Tuning an antibody against a Rhodococcus (2Fe-2S)-binding protein

A tyrosine on a helix is the landmark of this site on the target, a (2Fe-2S)-binding protein from Rhodococcus. Both chains of the starting antibody fragment, VH and VL, gather around its ring. None of these antibodies has been made or assayed, and all structures and binding effects are computed.

Target sequence: MTKVTYHLPDGTSARIDVEPGETLMNAALRNNLPGIVAECGGSCACATCHVHLPKKYSYCFTPPTDEETDLIAYLDAADDESRLSCQLVVDDSDNEIHIRVADSR

Starting antibody: VH: EVQLVESGGGLVQPGGSLRLSCAASGFTSSDIHVHWVRQAPGKGLEWVAYINTGMNKKYYADSVKGRFTISADTSKNTAYLQMNSLRAEDTAVYYCARNFYDDEDPLSTKVDFQYWGQGTLVTVSS VL: DIQMTQSPSSLSASVGDRVTITCRASQSIWKALAWYQQKPGKAPKLLIYSADTLQSGVPSRFSGSRSGTDFTLTISSLQPEDFATYYCQQDWKIPFTFGQGTKVEIK

Modelled complex:
């Protein structure tokens, strides 16, 4: 069970227990978090699930695919911490991580 | 202040073993996250291995996978690199390296190697 | 693995010259690029991280820039203490890889 703290653009945060095999996008959606909108249903076809994953936590997840990298390239706010939360799948480790929900405007 | 100190280098024959240590001080977190980076004489830098005790993660370069084992003892703030089946191409100065981040800001990260030890020389020679 | 191709392998310049070193990544690494300075017998020293952010305590004559997968370290006015070997490094994906280095010699 991974404990994930989502830091929202308005400065508030929410801590969610994420099940093994669950994406960070789906966990945010089932908890009604603002700022993550799965307009494409999590198919990695749009960038509405954009988050910033601090590098110290990046090792908890597989690296981005070429498809994810290409989608992120269309984001004006993209940086070297940008990920799509629909691609961030937790394992069965007992981790605690913090992510920043992107300010998509 | 912040220090990283490597030890355990020396001369060893091919097929032999050595254990390197990286003792850390001056960091506020009890978790150990340390990289090993090596430099063969007259050559460039090569990343070797990484440990993060807080996330229970270990990673290795393909060139050392299966021969080297990274570990840590958080009670001693020390990381270790057990090097087995050593080859001549493993001859290098071995550095431990780490970024510094503000433990009070869990979003703060520097992914680059701000802190380096002095290096310890490993020579693998017949 | 992401290959980092650094050029030139060496250069000579005079004090006061503008020096430019380039590094190309074999695939997108965004801004996940660092520059290091290494003097003989010493550990590398971080100069620039995230492609263009100057590390604290590094002189402002050093700067970094990015254009796609091409990265540049610039020394605006070379000083005698800048004699060293310079490395780029990507930290986008494990294994983290370094360029082969650029040796800067002062005439």
């Amino acid at each position: 069970m991974t404990k994930v703290t989502y830091h929202l653009p308005d400065g508030t945060s929410a801590r969610i227990d994420v099940e093994p095999g669950e994406t960070l996008m789906n966990a945010a959606l089932r908890n009604n978090l603002p700022g993550i909108v799965a307009e494409c249903g999590g198919s990695c076809a749009c960038a509405t699930c954009h988050v910033h994953l601090p590098k110290k936590y990046s090792y908890c997840f597989t690296p981005p695919t070429d498809e994810e990298t290409d989608l992120i390239a269309y984001l004006d706010a993209a940086d070297d911490e940008s990920r799509l939360s629909c691609q961030l799948v937790v394992d069965d480790s007992d981790n605690e991580i913090h992510i920043r929900v992107a300010d998509s405007r | 202040e912040v220090q990283l100190v490597e030890s355990g280098g020396g001369l060893v024959q091919p097929g032999g073993s050595l254990r390197l240590s990286c003792a850390a001080s001056g960091f506020t977190s009890s978790d150990i996250h340390v990289h090993w980076v090596r430099q063969a004489p007259g050559k460039g830098l090569e990343w070797v291995a990484y440990i993060n005790t807080g996330m229970n993660k270990k990673y290795y370069a393909d060139s050392v996978k299966g021969r080297f084992t990274i570990s840590a003892d958080t009670s001693k703030n020390t990381a270790y690199l057990q090097m087995n089946s050593l080859r001549a191409e493993d001859t290098a100065v071995y550095y431990c390296a780490r970024n510094f981040y503000d433990d009070e800001d869990p979003l703060s990260t520097k992914v680059d190697f701000q802190y380096w030890g002095q290096g310890t020389l490993v020579t693998v020679s017949s | 693995d992401i290959q980092m191709t650094q050029s030139p392998s060496s250069l000579s310049a005079s004090v006061g010259d503008r020096v430019t070193i380039t590094c190309r990544a074999s695939q997108s690494i965004w801004k996940a690029l660092a520059w290091y300075q290494q003097k003989p017998g010493k550990a590398p020293k971080l100069l620039i991280y995230s492609a263009d952010t100057l590390q604290s305590g590094v002189p402002s004559r050093f700067s970094g820039s990015r254009s796609g997968t091409d990265f540049t370290l610039t020394i605006s006015s070379l000083q005698p203490e800048d004699f060293a070997t310079y490395y780029c490094q990507q930290d986008w994906k494990i294994p983290f890889t370094f360029g082969q280095g650029t040796k800067v010699e002062i005439k």

Residues are numbered sequentially along each chain, not by an antibody convention. Each mutant is built on and compared with the template, the best design so far.

The first mutant pairs VH Leu107→Pro with VL Ile94→Ser. The leucine lies across target His7, His98, Ile99 and Arg100, all in strands, and the isoleucine meets target Tyr59. Introduced together, the substitutions give a predicted affinity that is severely compromised. No reliable binding geometry emerges, perhaps because two hydrophobic contacts shrink at once.

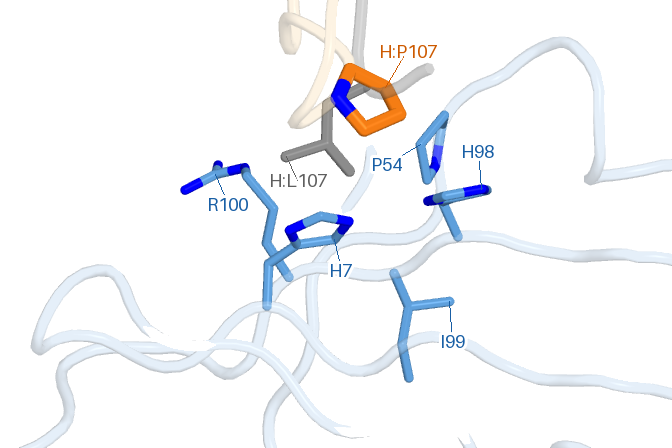
VH Leu107→Pro, with the old side chain gray, the new one orange, and target residues including His7, His98 and Arg100 blue. Each close-up shows one of several predicted models, with close polar atoms joined by dashes; the text follows the consensus of the predictions, so the two can differ.

Next come VH Pro106→Trp, VH Thr109→Ile and VL Lys93→Phe. The proline, in CDR-H3, rests on target His98 while its backbone hydrogen-bonds to target Lys56 and Tyr57. The threonine touches target Pro54, and the lysine contacts target Pro63 and the Pro64 backbone. With this trio, predicted binding gets much worse. The complex cannot be modelled confidently, so the cause stays open.

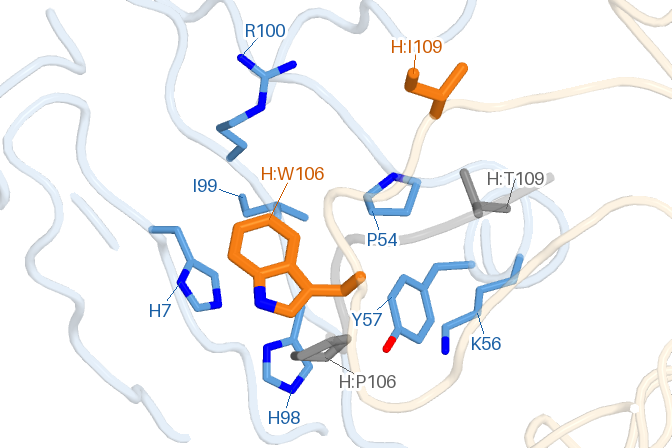
VH Pro106→Trp and Thr109→Ile near target Pro54, Lys56, Tyr57 and His98.

VH Pro106→Gly removes the same ring, while VL Asp91→Glu lengthens a CDR-L3 residue whose backbone bonds to target Lys55. This mutant is predicted to bind less strongly. Its contacts are uncertain, but glycine may loosen a loop that proline holds in shape.

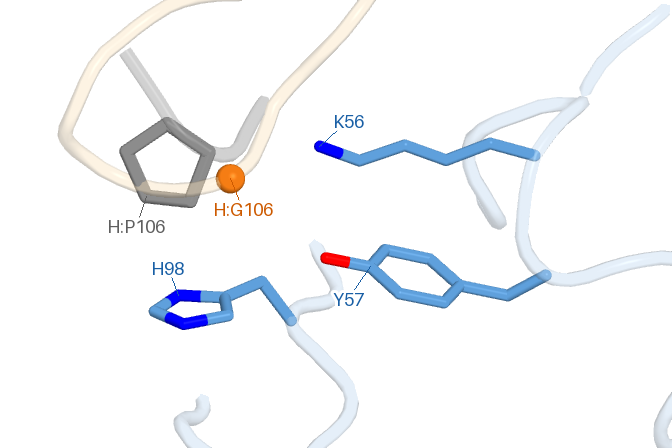
VH Pro106→Gly beside target Lys56, Tyr57 and His98.

VH Tyr59→His alters a CDR-H2 residue that leans on target Tyr59 and bonds to its backbone, and VL Asp91→Ile changes the partner of target Lys55. In the prediction, this looks like a worse binder than the template. With no dependable placement, the smaller ring and the lost charge are both plausible causes.

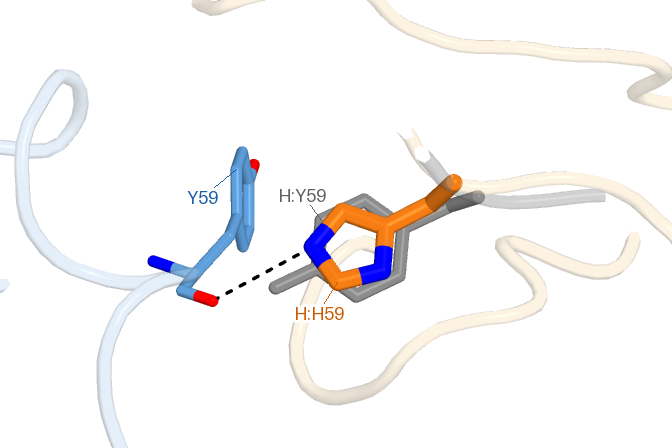
VH Tyr59→His against target Tyr59.

VH Asp105→Glu comes with VL Trp92→Tyr. The aspartate grazes target Lys56, and the tryptophan covers target Pro64 and Asp80. Once both substitutions are made, the modelled interaction is strengthened, and this mutant becomes the template. The VH Glu105 backbone now bonds to target Lys56, while VL Tyr92 keeps only the Asp80 contact and VH Leu107 leaves target Ile99. The new bond may outweigh those losses, though neither substitution is tested alone.

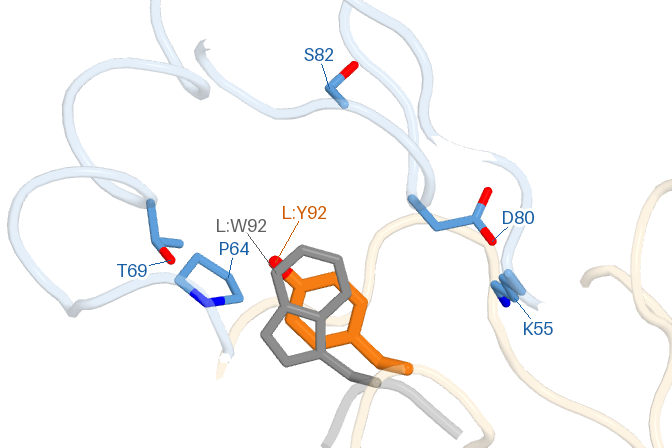
VL Trp92→Tyr among target Lys55, Pro64, Thr69 and Asp80.

Now take VH His35→Met, Asp102→Ser and Leu107→Ala. The first two positions brush target Tyr59 and Lys56 respectively, and the leucine covers target His7, His98 and Arg100. What these substitutions do is reduce predicted binding. VH Met35 has no stable contact, Ser102 still skims target Lys56, and Ala107 gives up target His98 but bonds through its backbone to Arg100. Despite gains elsewhere, backbone bonds from VH Glu105 and VL Asp91 disappear, which may compound the loss of leucine's bulk.

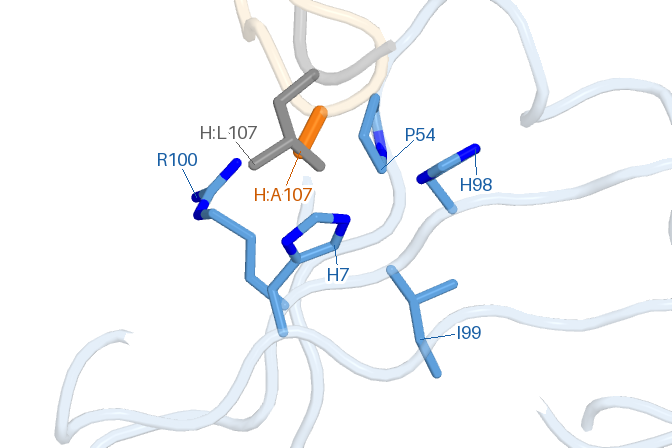
VH Leu107→Ala facing target His7, His98 and Arg100.

VH Thr109→His and VL Ala32→His put rings in place of a threonine just reaching target Glu81 and an alanine set against target Asp80. Together they give a computed affinity that is badly compromised. No trustworthy arrangement results, and crowding near target Asp80 is one possible reason.

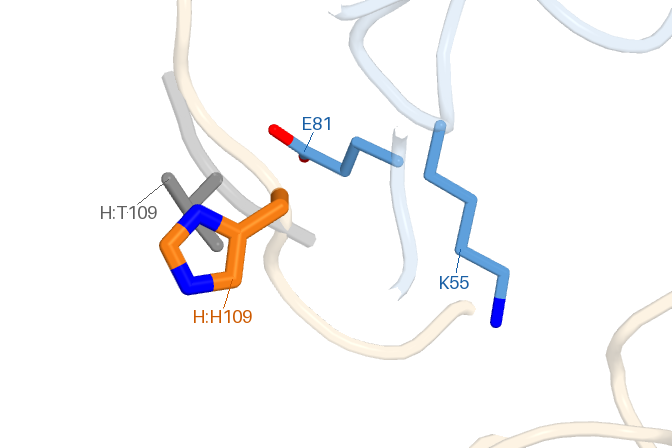
VH Thr109→His near target Lys55 and Glu81.

VH Asp102→Ser and Asp103→Asn remove two negative charges from CDR-H3. The first aspartate lightly touches target Lys56, and the second has no lasting partner. For this pair, predicted binding gets worse. VH Ser102 gains a backbone bond to target Lys56 and VH Asn103 stays free, so the contacts do not explain the result. Weaker attraction to the target's lysines might.

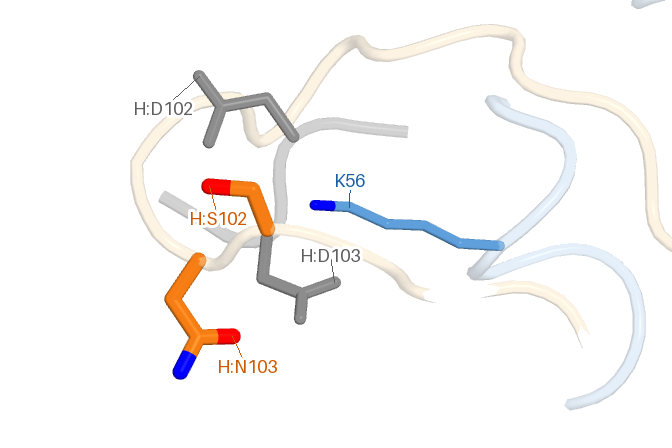
VH Asp102→Ser and Asp103→Asn beside target Lys56.

VH Tyr50→His replaces a ring lying on target Tyr59, and VH Pro106→Gly replaces the residue contacting target Tyr57 and His98. The mutant is expected to bind far less strongly. Its position on the target is unresolved, but a looser loop and poorer cover for target Tyr59 could both contribute.

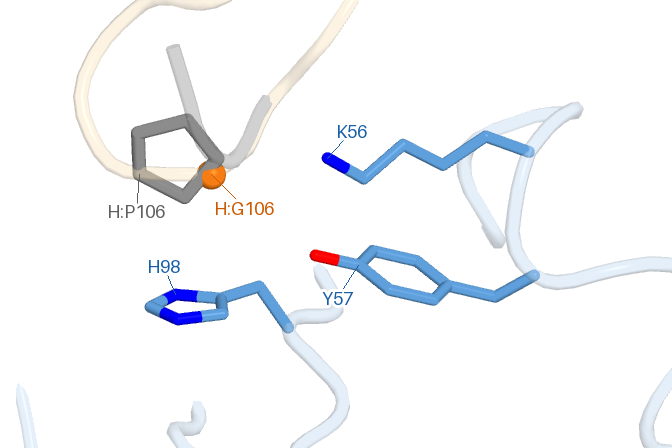
VH Pro106→Gly with target Lys56, Tyr57 and His98.

Another mutant combines VH Tyr50→Phe, VH Asp102→Gln and VL Asp91→Ala. The tyrosine meets target Tyr59, the VH aspartate brushes target Lys56, and the VL aspartate holds target Lys55 by a backbone bond and a salt bridge. As modelled, it looks like a much worse binder than the template. No new contacts can be trusted, though alanine certainly cannot supply that salt bridge.

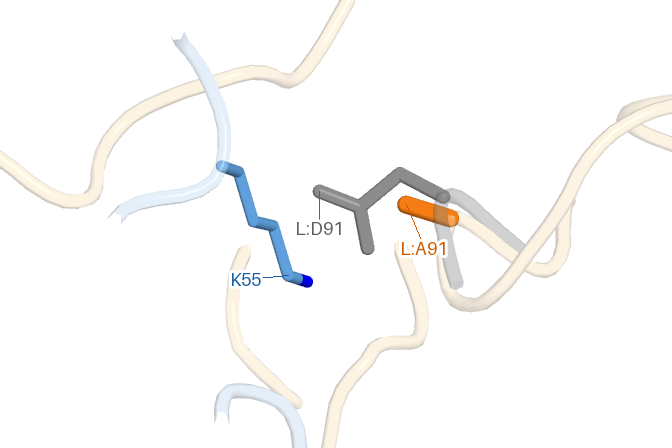
VL Asp91→Ala next to target Lys55.

Consider VH Tyr101→Phe, VH Ser108→Lys and VL Asp91→Ser. The tyrosine lies along target Lys56, the serine skims target Pro54 and Lys56, and the aspartate pairs with target Lys55. Once these are made, the predicted interaction is undermined. VH Phe101 keeps its contact, VH Lys108 finds no steady partner, and VL Ser91 retains only the backbone bond. Some packing is gained elsewhere, but VH Glu105 and Pro106 lose backbone bonds. A more positive surface probably suits the target's lysines poorly.

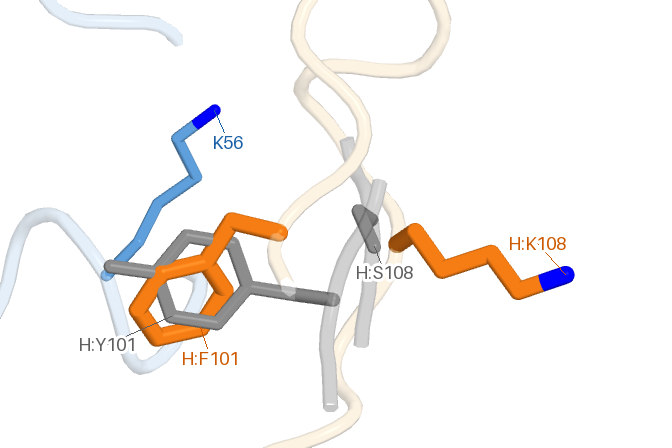
VH Tyr101→Phe and Ser108→Lys around target Lys56.

VL Ala32→Tyr enlarges the residue against target Asp80, and VL Phe96→Leu trims one at the edge of target Tyr59. Their effect is to reduce predicted binding sharply. No convincing complex forms. As with histidine, VL position 32 may lack room for a ring.

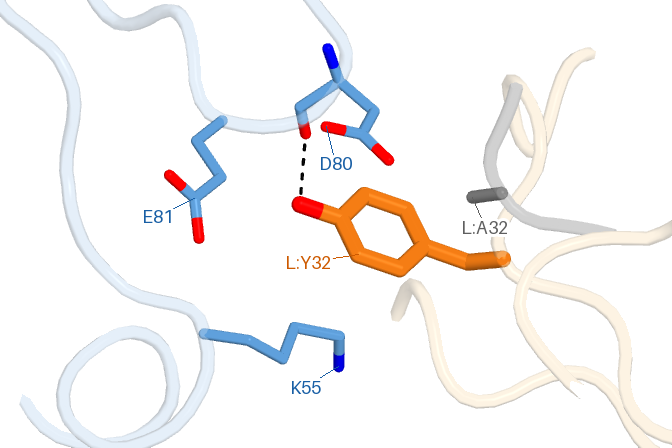
VL Ala32→Tyr beside target Lys55, Asp80 and Glu81.

VH Met55→Phe, VH Lys110→Met and VL Phe96→Pro arrive together. The methionine sits on target Lys56, Tyr57 and Cys60, while the lysine and phenylalanine only graze target Lys55 and Tyr59 respectively. Introduced into the binder, they give an improved predicted affinity, and all three enter the template. VH Phe55 leaves target Lys56 but adds Asn95 and Ile97, VH Met110 lies against target Lys55, and VL Pro96 remains marginal. Elsewhere, VH His35 settles on target Tyr59 and VH Tyr59 bonds to the target Phe61 backbone, while VL Trp30 loses target Ile72. Broader packing and relief of repulsion between lysines are plausible reasons, but their shares cannot be separated.

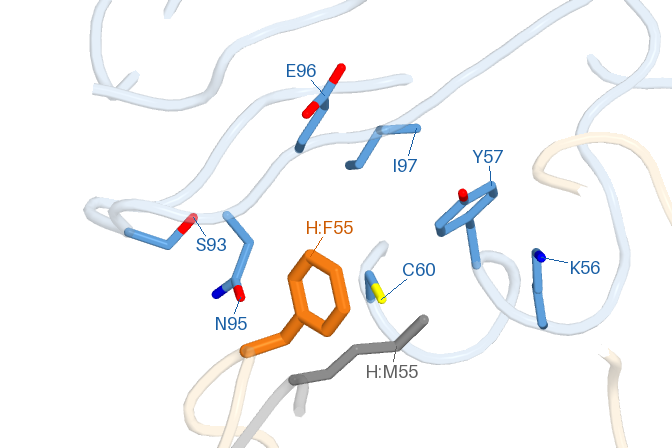
VH Met55→Phe among target Tyr57, Cys60, Asn95 and Ile97.

The next set is VH Pro106→Ser, VL Lys93→Gln and VL Ile94→Thr. Here the proline contacts target Lys56 and His98, and the isoleucine touches target Tyr59 and Pro63. The lysine meets target Pro64, bonds to Thr69 and forms a salt bridge with Asp66. With this set, modelled binding gets far worse. VH Ser106 still reaches target His98 and shifts its backbone bond to Tyr57, but VL Gln93 keeps only faint contacts and VL Thr94 loses target Pro63. The weakened CDR-L3 grip probably contributes.

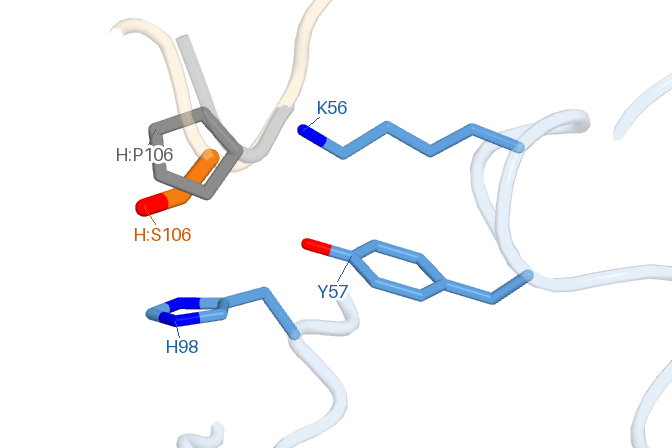
VH Pro106→Ser near target Lys56, Tyr57 and His98.

VH Gly54→Ala changes a residue whose backbone bonds to target Asn95, and VL Tyr92→Asn removes the ring over target Asp80. This mutant is predicted to bind less strongly. VH Ala54 preserves the bond, but VL Asn92 hardly reaches target Lys55 and Asp80, and VL Lys93 loses its bond to target Thr69. The missing aromatic surface seems the likelier cause.

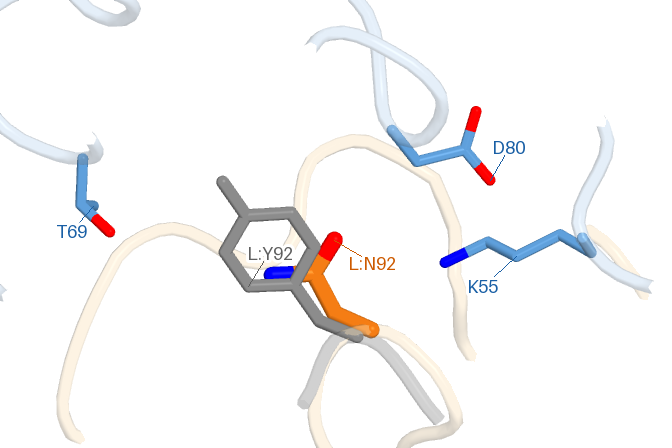
VL Tyr92→Asn with target Lys55, Thr69 and Asp80.

VH Asn52→Arg lengthens a CDR-H2 residue with no consistent contact, and VH Tyr101→Phe takes the hydroxyl off the ring along target Lys56. Once both are made, the predicted interaction is strengthened, and the pair joins the template. VH Arg52 bonds to the backbone of target Lys56, while VH Phe101 packs as before. The arginine's reach may explain the gain, especially since Phe101 also appears in a weaker mutant, but it is not isolated.

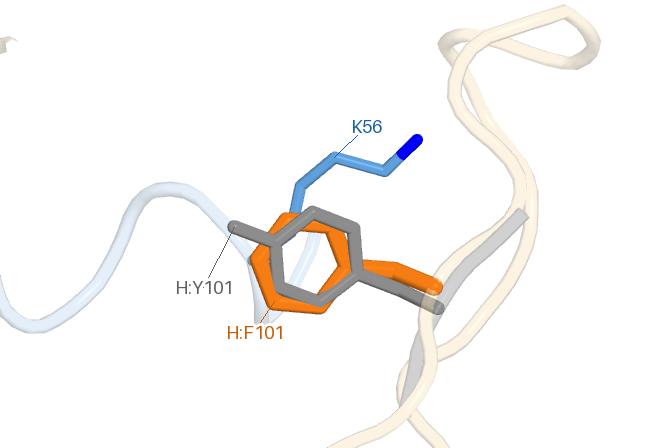
VH Tyr101→Phe alongside target Lys56.

VH Pro106→His and Ser108→Trp enlarge a proline resting on target His98 and a serine skimming target Pro54 and Lys56. The computed result looks like a worse binder than the template. VH Trp108 gains target Pro54 and Arg100, but VH His106 makes no stable contact. VH Asp102 and Glu105 lose their backbone bonds to target Lys56, and VH Leu107 leaves target His7, suggesting that the loop has shifted.

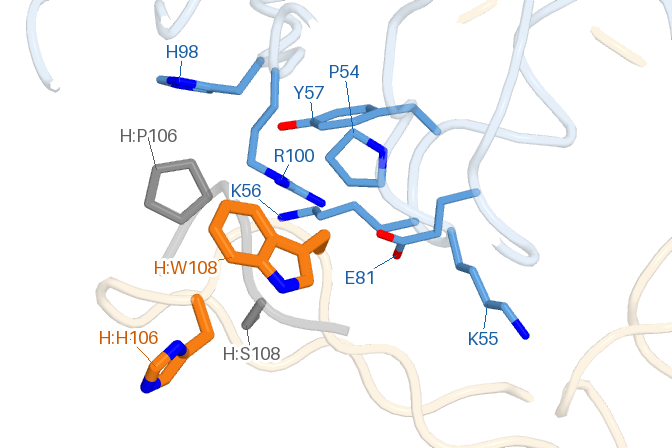
VH Pro106→His and Ser108→Trp near target Pro54, Lys56, His98 and Arg100.

VH Thr53→Ser alters a residue with no regular target partner, and VL Ala32→Ser adds a hydroxyl to the one against target Asp80. What they do, basically, is leave predicted binding about where it was, so the template stays. VL Ser32 hydrogen-bonds to target Lys55 and Asp80, and VL Asp91 no longer sits near the like charge of target Asp80, but VL Trp30 loses target Ala73. These effects may cancel.

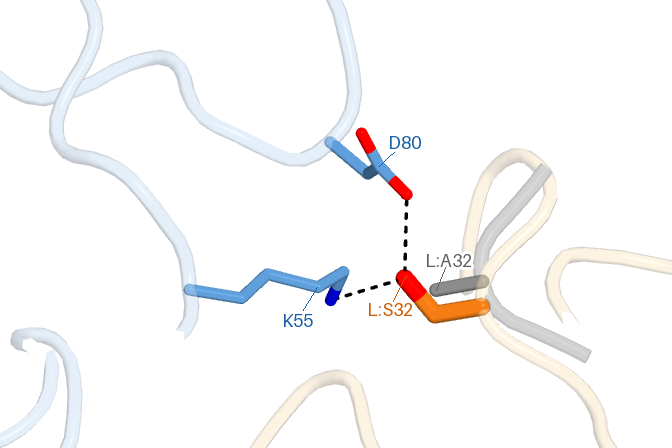
VL Ala32→Ser beside target Lys55 and Asp80.

The best design overall carries VH Asn52→Arg, Met55→Phe, Tyr101→Phe, Asp105→Glu and Lys110→Met, with VL Trp92→Tyr and Phe96→Pro. It is predicted to bind far better than the starting antibody, with moderate confidence in the modelled interface.

Final antibody: VH: EVQLVESGGGLVQPGGSLRLSCAASGFTSSDIHVHWVRQAPGKGLEWVAYIRTGFNKKYYADSVKGRFTISADTSKNTAYLQMNSLRAEDTAVYYCARNFFDDEEPLSTMVDFQYWGQGTLVTVSS VL: DIQMTQSPSSLSASVGDRVTITCRASQSIWKALAWYQQKPGKAPKLLIYSADTLQSGVPSRFSGSRSGTDFTLTISSLQPEDFATYYCQQDYKIPPTFGQGTKVEIK

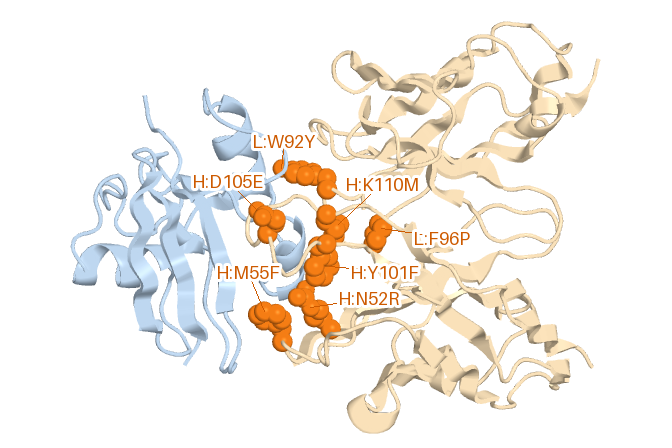
The whole final complex, with the target pale blue, the antibody pale orange, and side chains that differ from the start as orange spheres.

The predictions favor a binder that surrounds target Tyr59 with aromatic and hydrophobic side chains, here VH Tyr50, VH Tyr59 and VL Ile94, and lays VH Phe55 over target Cys60 and Ile97. Around target Lys55 and Lys56, they favor acidic residues at VL 91 and in CDR-H3, nonpolar packing from VH Phe101 and Met110, and a long hydrogen-bond donor, VH Arg52, reaching the backbone. VH Pro106 and Leu107 give the target's strands a rigid, hydrophobic partner, while VL Trp30, Tyr92 and Lys93 offer rings to target Asp80 and a hydrogen bond to target Thr69.

They disfavor replacing VH Pro106, VH Leu107 or VL Asp91, stripping acids from CDR-H3, putting a ring at VL 32, and placing small polar residues at VL 92 or 94. Because every mutant combines substitutions, these preferences are inferences, firmest where several mutants agree.